Interviewer: What is the target?

Designer: It is an AraC family transcriptional regulator from Pseudomonadota, possibly just one domain of it.

Interviewer: Here is the target: MSPLLRELIRAFGALPAEYDEQGPGGRLAAVLLDQVAAAPTLGLMLPLPQEPRLRQICEALEAEPDSREGLAAWSARLGCTERTLARLFRQHTGLNFRLWRQRLRLISALPLLEAGERVTDVAIACGYDSVSAFIASFREHFGATPGEFAGERGMGE

And the starting minibinder: SSLLKEIKDLLFGGGDDDDYDEEEREMLEFYVNSLQLYQENGPKGPPSWYRVHKAVSKYLLDEVADFVPPEVYALMKQAYDENFQ

Predicted starting complex, target first:
């Protein structure tokens, strides 16, 4: 969670519930909504950590997005605890590991969908156990289904 | 509600500060606070009040998924669904 988002959540929680929508409370709400909406939907951008151990993990996952290796496997290789890696991941990327990996997998799907690959094949290539899980995650992150995205890109003249 | 009270007890009732670091605990507190404020004040606020609490709670729920035990996470998701369906 970014420092800006933390302070916005704290400030909003201090407001009386009956604030004026057209006043400072309403403006705070609008900014907070914008920041929350931007956090999961920055599309093709993925926050990359500068910390060397985390960078090893991220580079490996970028090379093989369908990898099923979790923080447990990586903690053993890197000589630290799962909890330490999870904390460092949030600290250095602003995303937890599960969400970061999920976003990477979804971003990896975009060029495959643009190339016209079938949604079912793309889901497998990106490490999803089921097409429905892939579609749900894709819609949650991009606001459109993989089929809608592929149709828009295929007709995007 | 009794579900939110149960969640608070499971997250904070263990008494061991080593279960969660400061940032993790803050996110959990923000989540519980968001639901509590919404439940206490429900439809009293302007339309953006509902939208903010729904969005912030969803974001925090997703953020904590990696470090909250699965059985506690399921209760947290249930509480979210009960308030923002």
């Amino acid at each position: 969670m970014s420092p800006l988002l933390r302070e916005l959540i704290r400030a909003f929680g201090a407001l009386p519930a009956e604030y004026d929508e057209q006043g400072p409370g309403g403006r705070l709400a609008a900014v907070l909504l914008d920041q929350v909406a931007a956090a999961p939907t920055l599309g093709l951008m993925l926050p990359l950590p500068q910390e060397p151990r985390l960078r090893q993990i991220c580079e490996a996952l970028e090379a093989e997005p369908d990898s099923r290796e979790g923080l447990a496997a990586w903690s053993a290789r890197l000589g630290c605890t799962e909890r330490t890696l999870a904390r460092l991941f949030r600290q250095h990327t602003g995303l937890n590991f599960r969400l970061w990996r999920q976003r990477l997998r979804l971003i990896s799907a975009l060029p495959l969908l643009e190339a016209g690959e079938r949604v079912t094949d793309v889901a497998i290539a990106c490490g999803y156990d089921s097409v429905s899980a892939f579609i749900a995650s894709f819609r949650e992150h991009f606001g459109a289904t993989p089929g809608e995205f592929a149709g828009e890109r295929g007709m995007g003249e | 509600s009794s579900l939110l009270k149960e969640i608070k007890d499971l997250l904070f009732g263990g008494g061991d500060d080593d279960d969660y670091d400061e940032e993790e605990r803050e996110m959990l507190e923000f989540y519980v606070n968001s639901l509590q404020l919404y439940q206490e004040n429900g439809p009293k606020g302007p339309p953006s009040w509902y939208r903010v609490h729904k969005a912030v709670s969803k974001y925090l729920l997703d953020e904590v998924a990696d470090f909250v035990p699965p059985e506690v996470y399921a209760l947290m998701k249930q509480a979210y669904d009960e308030n923002f369906q």

Where is the site?

Designer: It centres on a hydrophobic patch of target helices, including I9, F12, L32 and L33, flanked by R6, R10 and a loop carrying Y19 and E21. All structures and outcomes here are a model's predictions, plausible but unconfirmed by experiment.

Interviewer: The first trial is P47→N + V52→Y + V56→L. P47 grazes target E21, while the valines pack into that patch.

Designer: It scores far below the starting design. No reliable pose emerges. Larger side chains may overcrowd the patch, but the edits can't be judged separately.

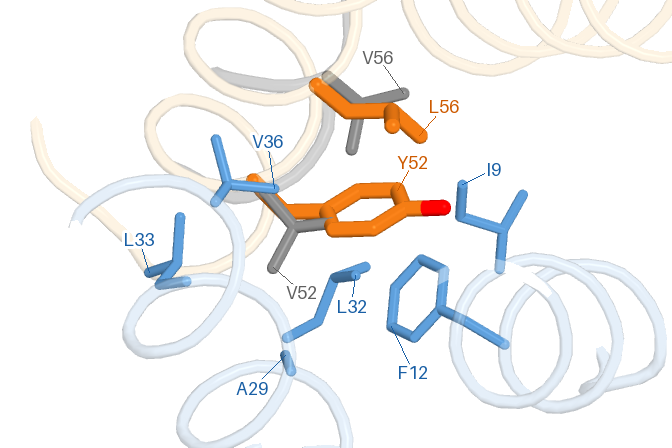
V52→Y and V56→L near target I9, F12, L32 and L33, with old side chains gray, new ones orange and target residues blue. Only one of the repeated predictions is pictured each time, with dashes for its possible hydrogen bonds; a bond that most other predictions lack is treated as absent in the text.

Interviewer: What about D21→N + P46→D + P47→W? Binder D21 contacts target R87 and R90, and the prolines lie by target E21, with P46 also against Y19.

Designer: Computed binding goes down sharply, again without a dependable pose. Placing an acid near target E21 could hurt, as could losing rigid prolines where helix 3 begins.

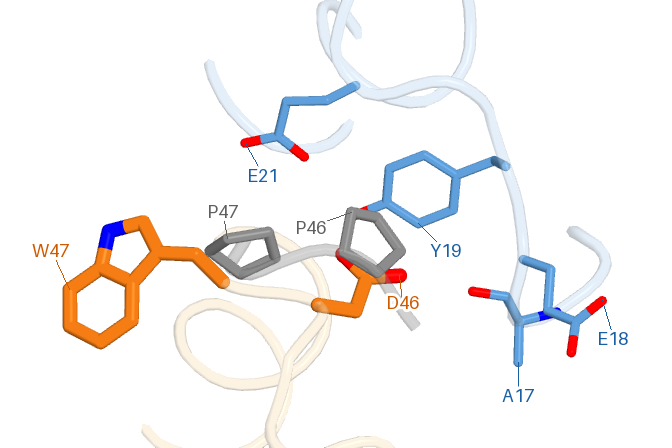
P46→D and P47→W on the earlier pose, beside target Y19 and E21.

Interviewer: Next is E26→Y + S48→G + K58→R. E26 forms salt bridges with target R6 and R10, S48 hydrogen-bonds to target Y19 and E21, and K58 pairs with target E140.

Designer: This is a poorer predicted binder. Y26 merely packs against target R10, G48 offers only a backbone bond to E21, and R58 finds no lasting partner. The lost polar pairings probably matter.

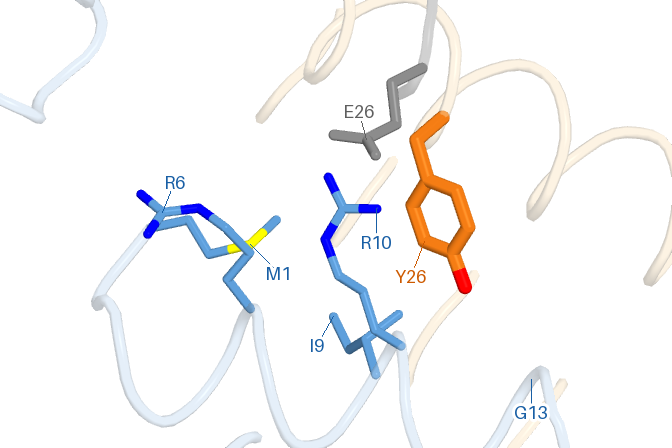
E26→Y with target R6 and R10.

Interviewer: And E23→M + E24→K + E63→R? E23 brushes target M1 and R6, E24 pairs with target R83 and R90, and E63's backbone bonds to target N96.

Designer: It is predicted to bind more tightly and becomes the best design so far, so all three edits carry forward. The pose shifts, giving up the salt bridges to target R83 and R90. M23 and K24 have no stable contacts, while R63 hydrogen-bonds to the backbone of target P40. That bond may help, though no edit is isolated.

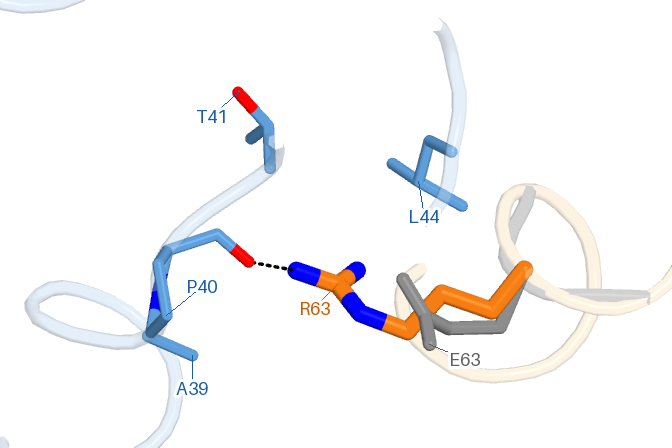
E63→R in the new pose, near target P40 and T41.

Interviewer: From there, what does F30→V + K58→Y + Y59→F do? F30 covers target M1, R6, I9 and R10, K58 is now unpartnered, and Y59 rests on target M1, L5, V36 and A39.

Designer: The variant scores below the best design so far. F59 keeps those contacts and Y58 makes none steadily, but V30 reaches only target I9. Valine may be too short to cover that surface.

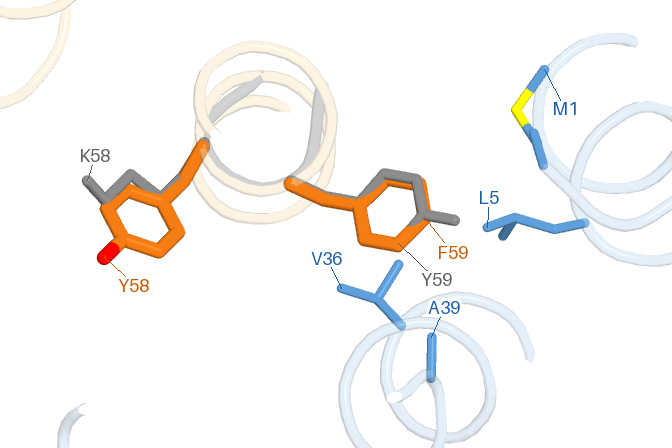
Y59→F and K58→Y with target M1, L5, V36 and A39.

Interviewer: Take E26→Y + S48→Y + R51→V. E26 and S48 have their earlier partners, and R51 pairs with target E21 and lies against L33.

Designer: Predicted binding is much weaker. The model settles on no trustworthy pose, perhaps because salt bridges disappear while a bulky ring replaces a small serine.

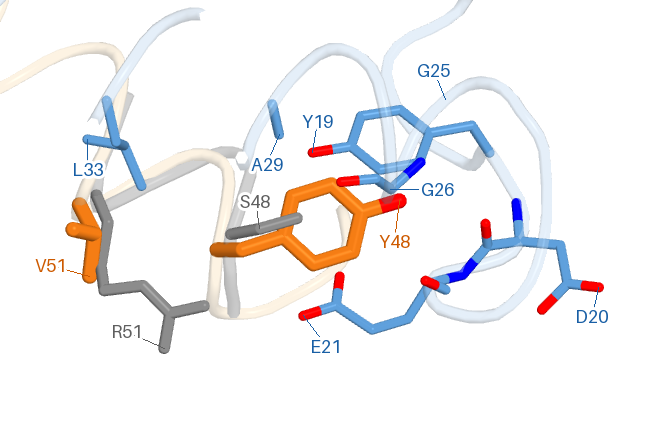
S48→Y and R51→V on the earlier pose, near target Y19, E21 and L33.

Interviewer: What about S48→V alone, at the serine that bonds to target Y19 and E21?

Designer: Computed binding goes down steeply. Valine touches both residues but has no hydroxyl to bond with them. Binder W49 also loses its backbone bond to target Y19, and R51 leaves target L33. The serine's hydrogen bonds seem to anchor this end of the helix.

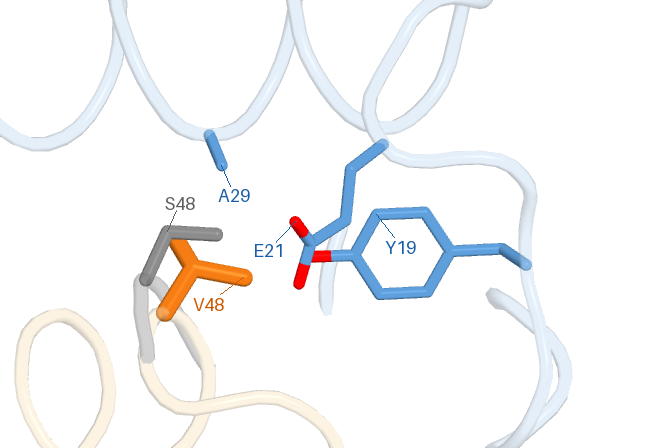
S48→V beside target Y19, E21 and A29.

Interviewer: Next door is W49→V. The tryptophan packs against target F12, A17 and Y19, and its backbone bonds to Y19.

Designer: It scores about level, and W49 stays. The pose moves, and valine retains only the packing and backbone bond with target Y19. A large ring is apparently not essential here.

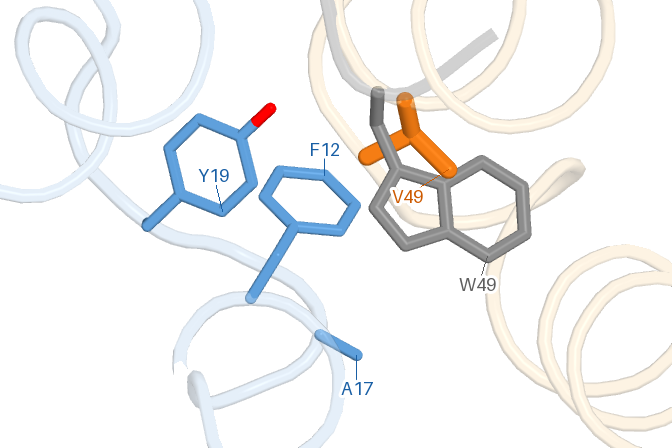
W49→V with target F12, A17 and Y19.

Interviewer: How does Y59→H fare, where tyrosine lies across target M1, L5, V36 and A39?

Designer: It is predicted to bind worse. Histidine keeps only target L5 and V36. Being smaller and more polar, it probably suits this greasy surface less well.

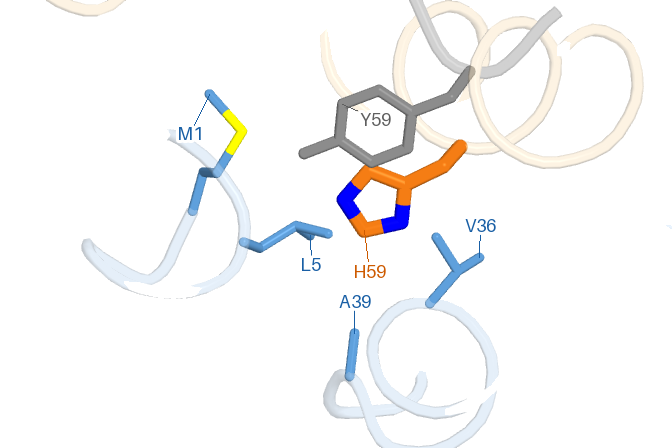
Y59→H with target M1, L5, V36 and A39.

Interviewer: And D62→H? The aspartate just skims target L44.

Designer: Computed binding is essentially unchanged, and the edit isn't kept. Histidine only brushes target G143, so this position seems peripheral.

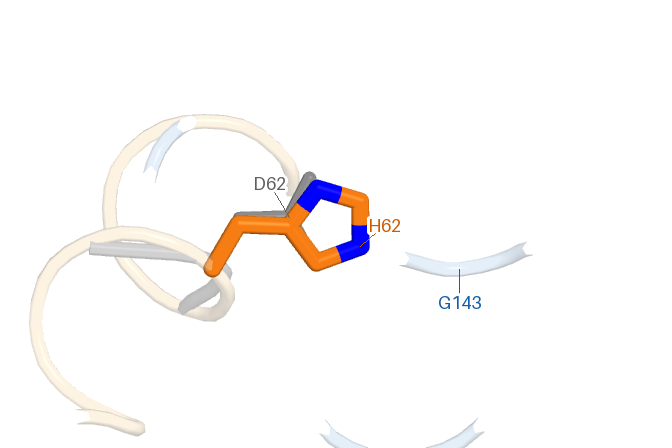
D62→H near target G143.

Interviewer: Consider F30→M + P46→A + R63→E. F30 spans target M1, R6, I9 and R10, P46 lies on the loop from target E18 to E21, and R63 bonds to target P40.

Designer: The combination is predicted to bind more weakly. M30 preserves the contacts, and A46 gains a backbone bond to target A17, but E63 loses the P40 bond. That loss, or the missing rigidity of proline, could be responsible.

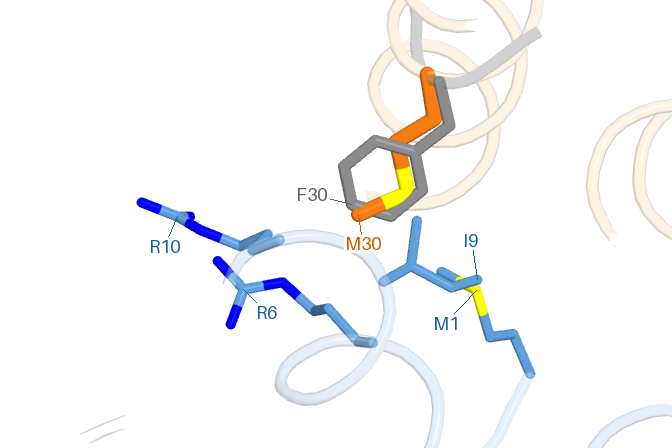
F30→M with target M1, R6, I9 and R10.

Interviewer: What of E26→R + K58→L + R63→Y? E26 pairs with target R6 and R10, K58 is free, and R63 holds target P40's backbone.

Designer: It scores below the best design so far. The pose shifts, R26 and L58 lack steady partners, and Y63 scarcely reaches target M1. Repulsion between R26 and the target's arginines is a plausible cause, alongside the lost P40 bond.

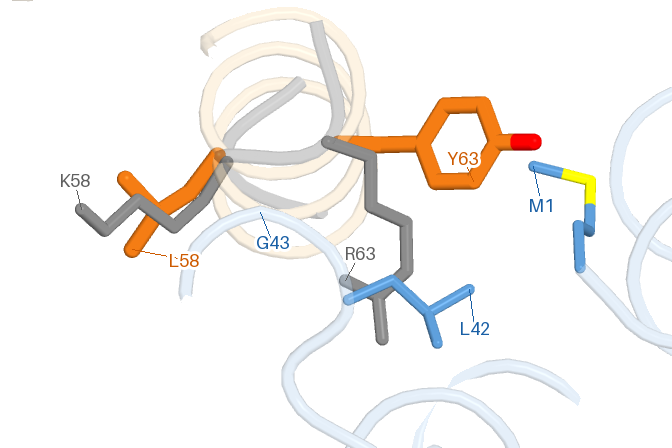
R63→Y and K58→L near target M1, L42 and G43.

Interviewer: Then W49→Y, at the ring against target F12, A17 and Y19?

Designer: This is a better predicted binder, and Y49 is carried forward. Tyrosine keeps the same contacts, while binder M27, K44 and P47 gain packing on target M1, E18 and E21, respectively. Perhaps the slimmer ring lets the binder settle closer while preserving contacts that valine gives up.

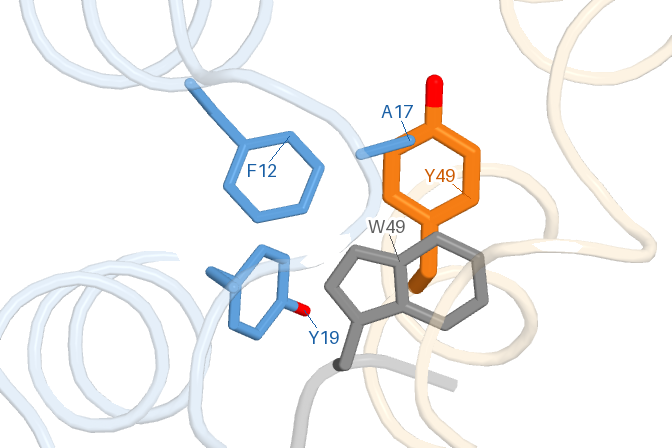
W49→Y with target F12, A17 and Y19.

Interviewer: On that design, what about F30→L + P46→L + F67→Y? F30 still covers target M1, R6, I9 and R10, P46 touches target Y19 and E21, and F67 has no regular partner.

Designer: It is predicted to bind far worse. The pose changes, and L30 misses both target arginines. L46 adds contacts with target A17 and E18, but binder N41, K44 and P47 lose theirs along that loop, and Y67 stays unengaged. Either leucine might unseat the binder.

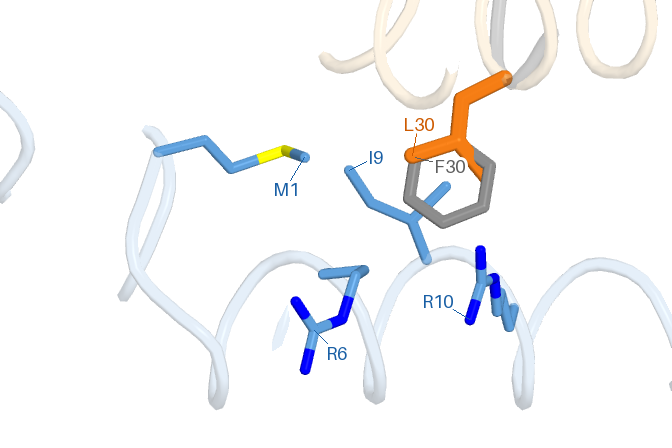
F30→L with target M1, R6, I9 and R10.

Interviewer: And F30→M by itself, against those same target residues?

Designer: Computed binding holds about steady, so F30 remains. Methionine reaches all of them, suggesting that a long, flexible side chain can stand in for the ring. The earlier drop with M30 therefore probably comes from its companion edits.

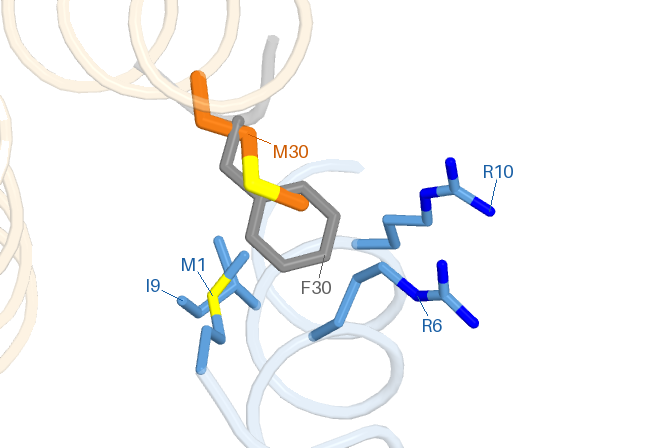
F30→M alone, against target M1, R6, I9 and R10.

Interviewer: How about F30→Y + S48→L + V52→T? F30 has those same partners, S48 bonds to target Y19 and E21, and V52 sits among target F12, A29, L32 and L33.

Designer: It scores far below the best design so far. Y30 misses target R6 and R10, L48 loses the side-chain hydrogen bonds, and T52 brings a hydroxyl into the hydrophobic patch. Given the result with V48, losing the serine could be enough, though all three may contribute.

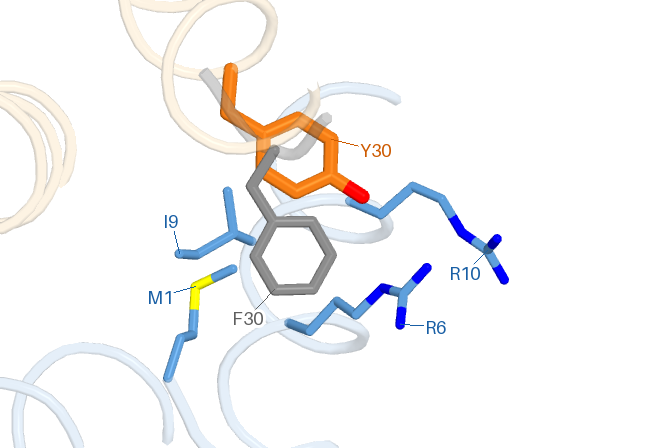
F30→Y with target M1, R6, I9 and R10.

Interviewer: Which design is best overall?

Designer: The one with E23→M + E24→K + E63→R + W49→Y. It scores far above the start, with a confidently modelled interface.

Its sequence is: SSLLKEIKDLLFGGGDDDDYDEMKREMLEFYVNSLQLYQENGPKGPPSYYRVHKAVSKYLLDRVADFVPPEVYALMKQAYDENFQ

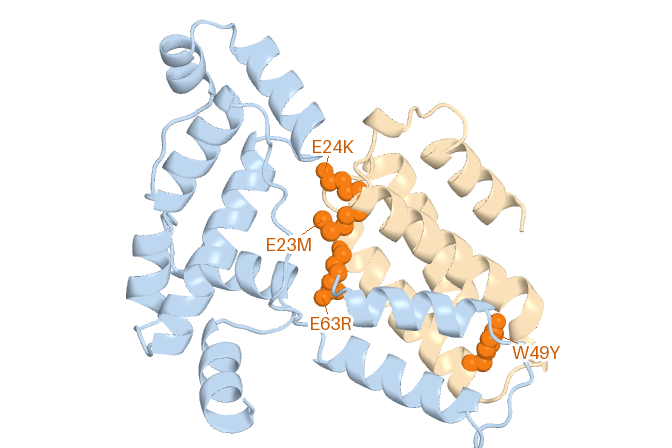
The final complex, with the target pale blue, the binder pale orange and the changed side chains as orange spheres.

Interviewer: So what does this target want from a binder?

Designer: The predictions favor serine at 48 for hydrogen bonds to target Y19 and E21, and tyrosine at 49 against target F12, A17 and Y19. Position 59 suits an aromatic ring larger than histidine over target L5 and A39. At 30, phenylalanine or methionine spans the target's first helix.

From combined edits, and so less certainly, they favor compact valines at 52 and 56 in the hydrophobic patch, prolines at 46 and 47, glutamate at 26 facing target R6 and R10, and arginine at 63 reaching target P40. They argue most clearly against a hydrophobic residue at 48, and more tentatively against positive charge at 26, shorter side chains at 30, and bulk or polarity at 52.